Substitutions in a minibinder against a Streptomyces RICIN domain protein

The target, a RICIN domain-containing protein from Streptomyces or one domain of it: MFKISNRALISVSLGALTAITLSTGAASAKPQLYAPITNFKSDTCLSLANGGSTANNVSAILYTCLSGASEQSWEPQGSTYVNLKSGKCLSLADGGSTANGTKAIQYTCNGGPEQSWYLSNGEMVSGKNSNKCLSTQNGGTANNTNVVIYDCNGAPEQQWSWLF

The starting 79-residue minibinder: MKIEVEKKIDEKTGKEYLLFQVDNGSIIVVNLDLEPFEEQLEELKEDLKNAKSEYVKEKFELAIKKLEIVIEKHKEIMQ

Folding the sequences together gives this model.
């Protein structure tokens, strides 16, 4: 069994289950901690295009980490990463394709494997295809560089950290 | 490295939260527990032990240093 992060366990099992009650009332997820996901090569943040639009299919991009930017704030809830601004999940375009160069996007959380990500030792590995990792397009570091899926290769543009 | 913390109230829900201002971004803590930060610190330390290159080690060392300051500030504001 691969190492399961305590962060992932706490984010999913307790918060999601207690937020989904059979009673009336707005039982929200138990939010814990939203924080930036930073790329080691660029030292910038996982962000959302179009000024941080909340729509489905908005591309994930690199952008300078901004104070107070809720679109750059993510919470791991189990294997999913939920965006604070939109409440949507980090996902893959093109019907959840894992082909190299497929853009990461935000999308309504649906529990699908294209929304599953395992962060370990800096790698954000796809839950849909364990040979694929979150990367920057062409190893780019500039603002608005697309974040994509690509063969895991250990390069700095495929190294990420949540909270810093 | 400059990390500041502010206690705020969400006007719509009345719930308290913490806003950490980190050099180039923000951390938003909706529950006020220290445990999620302490758990992340242990994860980063494990990642540091398993890092395979000096470049990656340096990044995790910096992340650990920043998180330790966040934990310290959290304790101060919650006294």
């Amino acid at each position: 069994m691969f190492k399961i992060s305590n962060r992932a366990l706490i984010s999913v099992s307790l918060g999601a289950l207690t937020a989904i009650t059979l009673s009336t009332g707005a039982a929200s997820a138990k939010p814990q901690l939203y924080a930036p996901i930073t790329n080691f090569k660029s030292d910038t943040c996982l962000s959302l295009a179009n000024g941080g639009s909340t729509a489905n299919n908005v591309s994930a991009i690199l952008y300078t980490c901004l104070s107070g930017a809720s679109e750059q704030s993510w919470e791991p809830q189990g294997s999913t990463y939920v965006n604070l601004k939109s409440g949507k999940c980090l996902s893959l375009a093109d019907g959840g394709s894992t082909a190299n160069g497929t853009k990461a996007i935000q999308y309504t959380c649906n529990g699908g494997p294209e929304q599953s990500w395992y962060l370990s030792n800096g790698e954000m590995v796809s839950g849909k295809n364990s040979n694929k990792c979150l990367s920057t397009q062409n190893g780019g570091t500039a603002n608005n560089t697309n974040v994509v899926i690509y063969d895991c290769n250990g390069a700095p543009e495929q190294q990420w950290s949540w909270l810093f | 490295m400059k990390i500041e913390v502010e206690k705020k109230i969400d006007e719509k829900t009345g719930k308290e939260y913490l806003l950490f201002q980190v050099d180039n971004g923000s951390i938003i803590v909706v529950n006020l527990d220290l445990e999620p930060f302490e758990e992340q610190l242990e994860e980063l330390k494990e990642d540091l032990k398993n890092a395979k290159s000096e470049y990656v080690k340096e990044k995790f060392e910096l992340a650990i240093k920043k998180l330790e300051i966040v934990i310290e500030k959290h304790k101060e504001i919650m006294q």

At the start, the binder's third strand paired with the target backbone at Tyr34. Its two helices lay against target Phe40, Asn121, Leu163 and Phe164, with a salt bridge to target Asp43. All structures and binding outcomes here were computed, and no affinity was measured. Each mutant was built on and compared with the template, the best design up to that point.

Mutant 1. With Leu44 changed to Phe in the first helix, predicted binding was greatly enhanced. The leucine had only grazed target Ser161, whereas the ring packed against target Leu163 and Phe164, probably filling out this hydrophobic patch. The binder shifted, its Asn24 gaining hydrogen bonds to target Thr38 and the Leu163 backbone while its Gln40 lost one to the target Trp162 backbone. This mutant became the template.

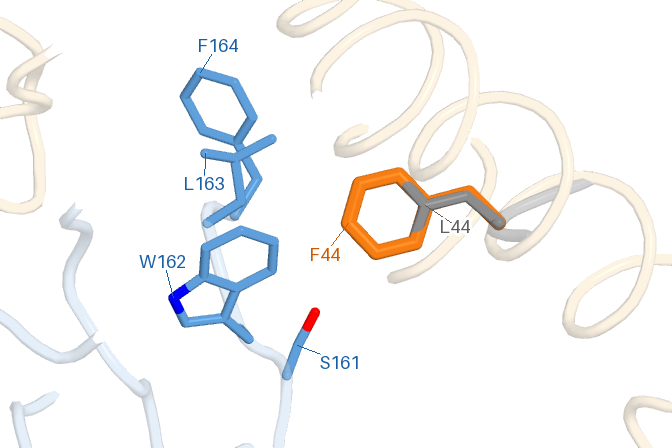
Leu44 to Phe near target Leu163 and Phe164, with the old binder laid onto the new pose, the old side chain gray, the new one orange and target residues blue. Here and below, any dashes link polar atoms that lie close in one sampled model; some don't hold up in repeat predictions, and the text doesn't count them.

Mutant 2. Changing loop residue Asp33 to Asn was predicted to leave the binder holding the target less tightly. Both side chains merely brushed target Gln32. The pose moved and binder Val30 reached target Ile10, but the contacts did not explain the decline. The template stayed.

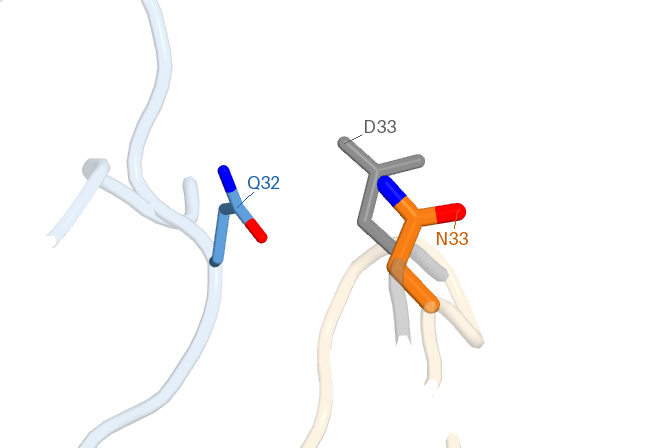
Asp33 to Asn beside target Gln32.

Mutant 3. When Val29 in the third strand became Tyr, the modelled binding was worse. The valine had lightly touched target Gln32 and Leu33. The tyrosine packed on Leu33, but binder Pro36 lost both of those residues and binder Val30 lost target Tyr34. The ring may have crowded out its neighbours, and it was not kept.

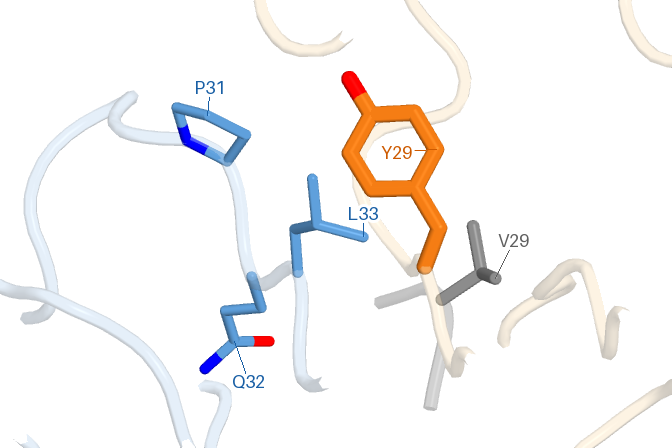
Val29 to Tyr beside target Pro31, Gln32 and Leu33.

Mutant 4. With Gln21 to Glu, Asp33 to Asn and Tyr55 to Phe applied together, expected binding was enhanced. Glu21, in the second strand, kept the hydrogen bond to target Ser67 and added packing on target Ile10. Phe55, in the second helix, still lay against target Phe40 but gave up the hydroxyl's bond to its backbone. Asn33 made no lasting contact. Binder Lys8 gained a hydrogen bond to the target Ile10 backbone, and binder Asp10 and Tyr17 reached target Leu14. The broader interface may explain the gain, though no single substitution could be credited. All three entered the template, including Asn33, which had been unfavorable alone.

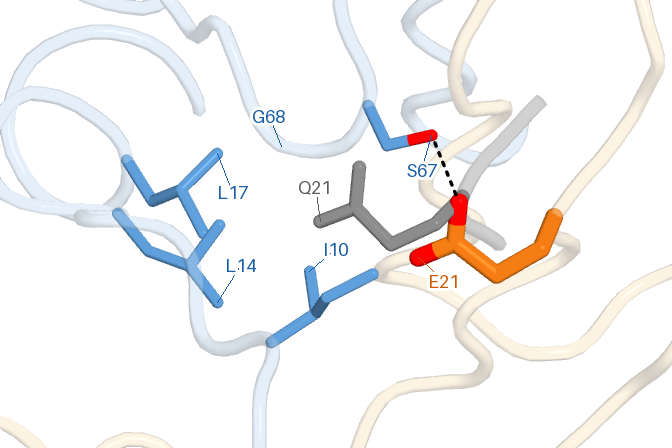
Gln21 to Glu among target Ile10, Leu14, Ser67 and Gly68.

Mutant 5. Ile27 to Thr, Asn31 to Glu and Pro36 to Gly together left the binder holding the target far less tightly in the prediction. Ile27, in the third strand, had packed against target Leu33, Ala35, Leu163 and Phe164. In the shifted pose, the smaller, polar threonine instead bonded to the target Gly68 backbone. Gly36 lost target Leu33, and binder Asn24 lost both hydrogen bonds. Glu31 gained backbone bonds to target Gln32, but new polar contacts apparently could not replace the hydrophobic packing. None was kept.

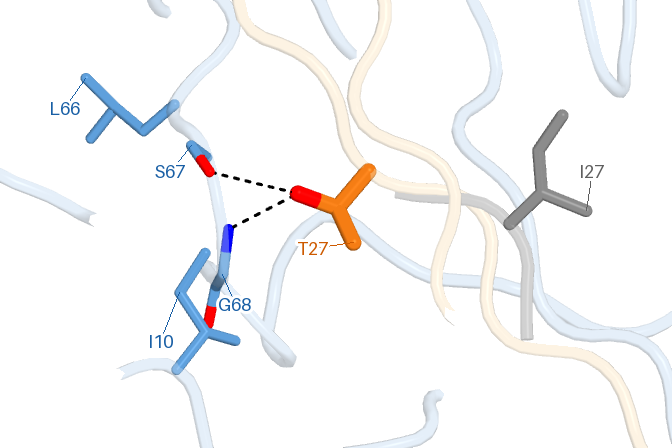
Ile27 to Thr near target Ser67 and Gly68, with the old binder laid onto the new pose.

Mutant 6. When Glu4 became Asp, Glu6 became Met and Val70 became Asp, the computed outcome was far worse, with no reliable placement of the binder. The two first-strand glutamates had lain by target Arg7, and Val70, in the second helix, had packed on target Phe164. A carboxylate against that ring was a plausible cause, though it was not tested alone. The template stayed.

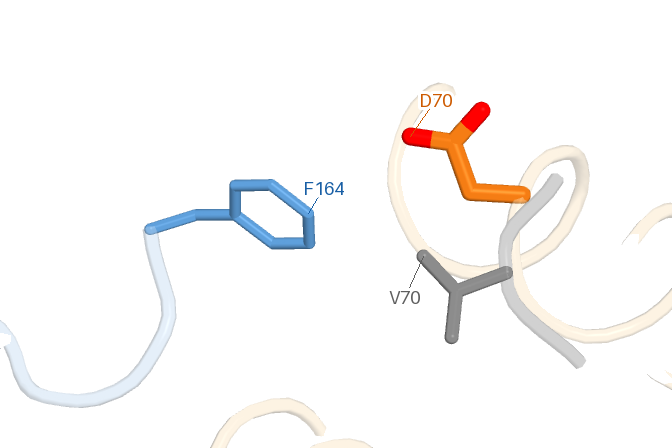
Val70 to Asp near target Phe164, with the mutant laid onto the template's pose.

Mutant 7. With Asp10 to Trp, Glu21 to Asn and Val30 to His, predicted binding was sharply reduced. Trp10 lost target Leu14, and the shorter Asn21 kept its bond to target Ser67 but lost target Ile10. His30, in the loop after the third strand, retained its contacts with target Gln32 but not the valine's packing on target Leu17 and Tyr34. Binder Lys8, Tyr17 and Leu19 also let go of target Ile10 and Leu14. These combined losses probably mattered, and the mutant was dropped.

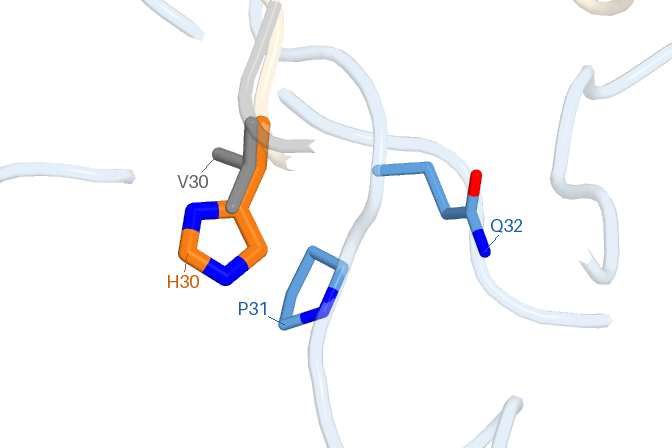
Val30 to His beside target Pro31 and Gln32, with the old binder laid onto the new pose.

Mutant 8. Tyr17 to Phe, Val22 to Asn and Pro36 to Tyr were together expected to leave binding much weaker. Each position kept its target partners: Val12 and Leu14 for Phe17, Phe164 for Asn22, and Leu33 for Tyr36. However, binder Lys8 and Asn24 lost their hydrogen bonds. A polar amide against Phe164, or removal of the first helix's proline, may have been responsible. None was carried forward.

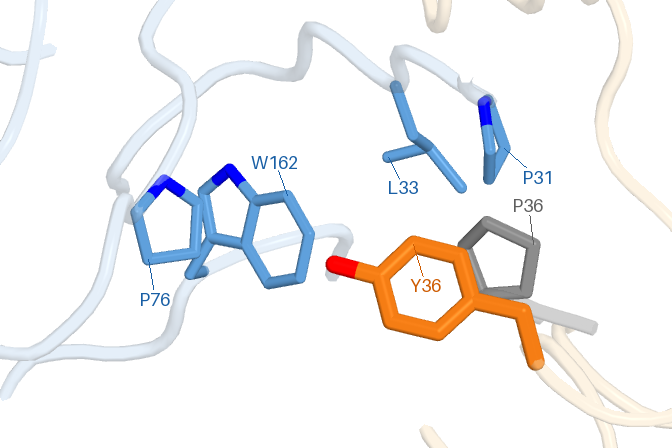
Pro36 to Tyr among target Pro31, Leu33, Pro76 and Trp162.

Mutant 9. When Lys59 in the second helix became Phe, the binder was modelled to bind far worse. The lysine had both packed on target Phe40 and formed a salt bridge with target Asp43. The ring kept Phe40 and added target Ser161 and Phe164, but could not pair with the carboxylate. Binder Glu21 also lost target Ile10, and binder Phe37 lost target Leu163. The charge pair was probably worth more than the extra packing, and Lys59 stayed.

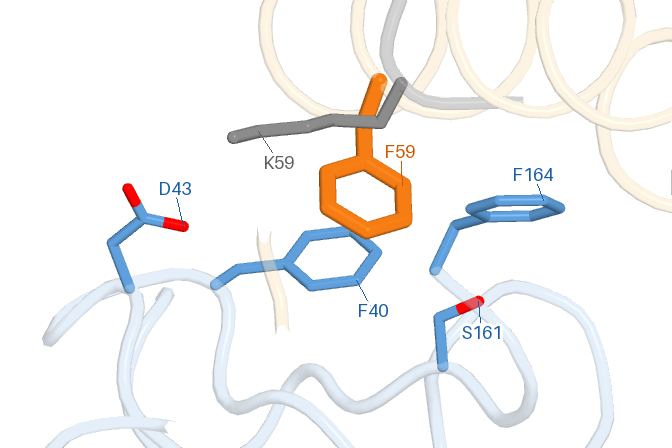
Lys59 to Phe among target Phe40, Asp43, Ser161 and Phe164.

Mutant 10. With Lys15 to Phe, Val30 to Thr and Val70 to Ala, predicted binding was roughly maintained. Position 15 had no persistent target contact in either form, and Ala70 still packed on target Phe164. Thr30 kept the backbone pairing with target Gln32 and traded the valine's packing for a bond to the target Pro31 backbone. Binder Lys8, Leu19 and Glu21 all lost target Ile10, suggesting that those contacts were not essential. The template was unchanged.

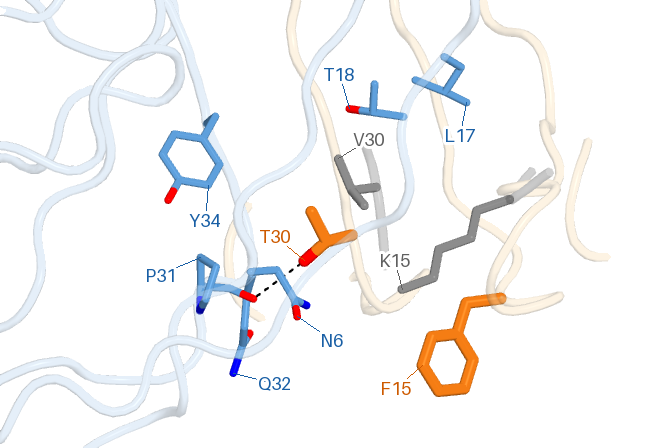
Val30 to Thr and Lys15 to Phe, shown with target Leu17, Pro31, Gln32 and Tyr34.

Mutant 11. Changing Asn50 to Leu in the first helix left the modelled binding about as tight. The asparagine had just skimmed target Asn121, while the leucine packed against it and added a hydrogen bond through its own backbone. A polar loop residue may offer leucine little to bury. The substitution was not adopted.

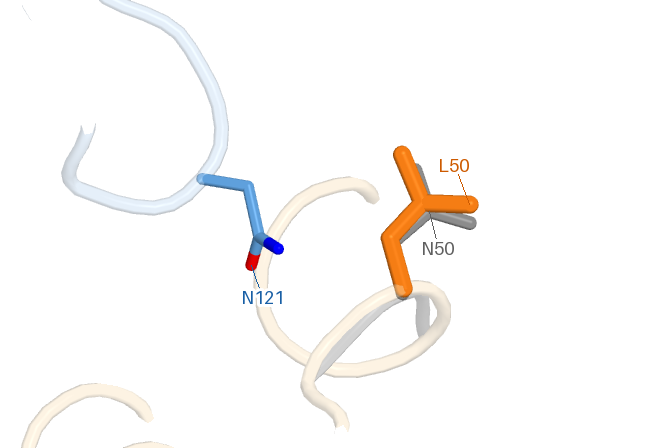
Asn50 to Leu beside target Asn121.

Mutant 12. When Lys8 became Arg, Val29 became Tyr and Phe60 became Met, predicted binding was far worse. Arg8 lost the bond to the target Ile10 backbone, and Tyr29 again packed on target Leu33. In the second helix, Phe60 had rested on target Phe40 and Asn121, whereas the flexible methionine scarcely reached Phe40. The pose shifted and contacts with target Leu14 disappeared. Tyr29 had been unfavorable alone, but the other two may have added to the cost. None was kept.

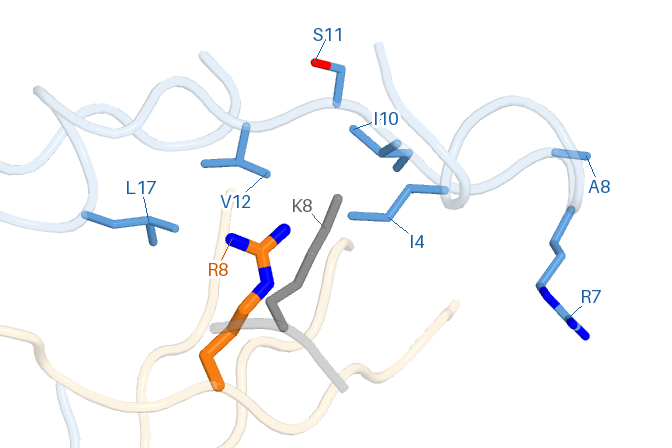
Lys8 to Arg near target Arg7, Ile10 and Val12.

Mutant 13. With Pro36 changed to Gln, computed binding was reduced. The glutamine still packed on target Leu33, but binder Ile28 lost target Leu84, and binder Val30 exchanged target Tyr34 for Leu14. Proline's rigidity may have held the neighbouring strand in place, which would also fit the Gly and Tyr mutants. Pro36 stayed.

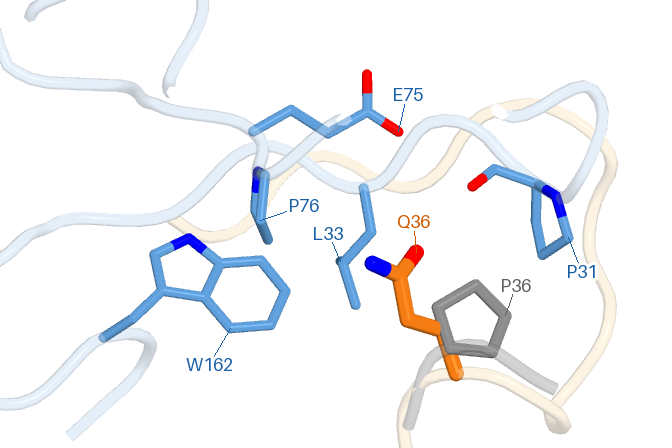
Pro36 to Gln among target Pro31, Leu33, Pro76 and Trp162.

Mutant 14. Asp10 to Met, Glu21 to Trp and Pro36 to Tyr were predicted to leave the binder holding the target much less tightly. Met10 lost target Leu14, and Tyr36 lost target Leu33. Trp21 packed on target Ser67 without the glutamate's hydrogen bond or its contact with target Ile10. The binder shifted, possibly because the larger side chains did not fit, and the template stayed.

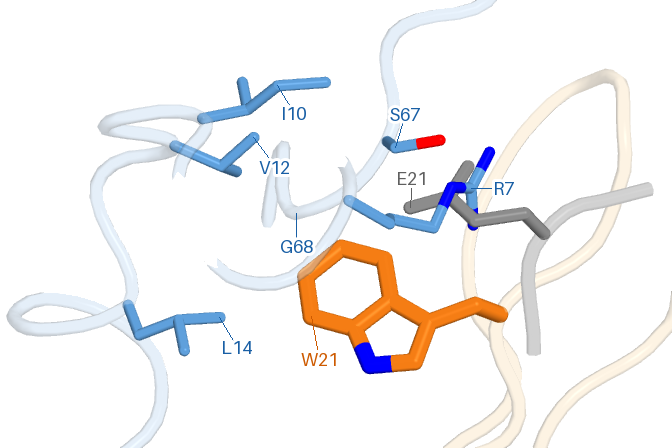
Glu21 to Trp near target Ile10, Ser67 and Gly68.

Mutant 15. When Glu6 in the first strand became Asp, the binder was expected to bind about equally well. The glutamate had hardly touched target Arg7, while the aspartate formed a salt bridge with it. Such a pair may gain little at the edge of an interface, where water competes. It was not adopted.

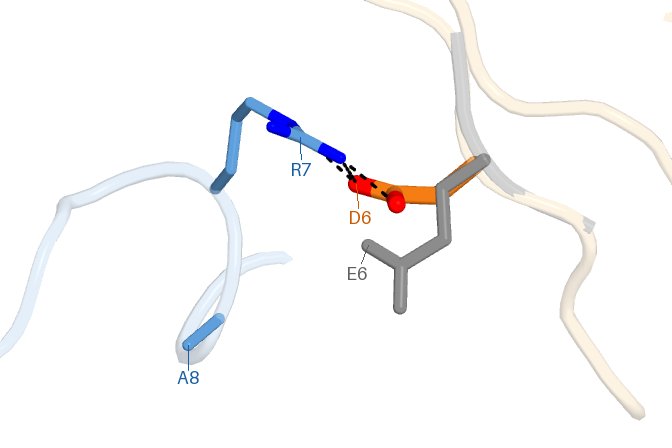
Glu6 to Asp beside target Arg7 and Ala8.

The best design overall was mutant 4, carrying Gln21 to Glu, Asp33 to Asn, Leu44 to Phe and Tyr55 to Phe. Its interface was confidently modelled and its predicted binding was far better than the starting design's.

The final sequence: MKIEVEKKIDEKTGKEYLLFEVDNGSIIVVNLNLEPFEEQLEEFKEDLKNAKSEFVKEKFELAIKKLEIVIEKHKEIMQ

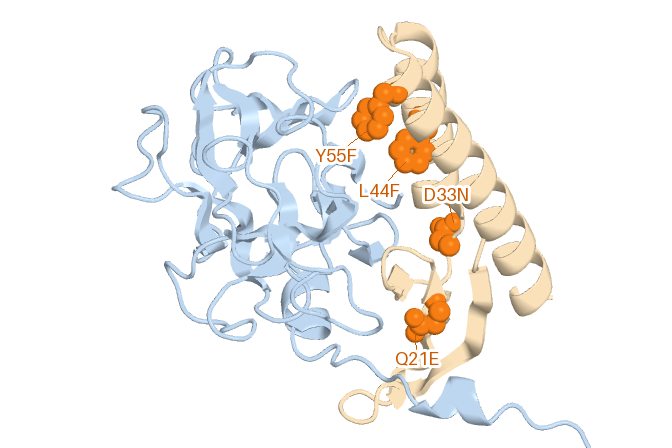
The final complex, with the target pale blue, the binder pale orange and the side chains that differ from the start as orange spheres.

The predictions favored hydrophobic cover for target Leu33, Leu163 and Phe164, supplied by binder Val22, Ile27, Phe37, Phe44, Leu67 and a small nonpolar residue at 70. They favored lysine at binder position 59 opposite target Asp43, with Phe55 and Phe60 against target Phe40. The best design also paired the backbones of binder Ile28 and Val30 with target Tyr34 and Gln32, and bonded binder Glu21 to target Ser67. Single substitutions argued against a bulky ring at binder position 29 and against replacing Pro36 or Lys59. Less certainly, since they came in combinations, polar residues at binder positions 22, 27 and 70 were disfavored. Added contacts with target Arg7 or Asn121 brought no clear predicted gain.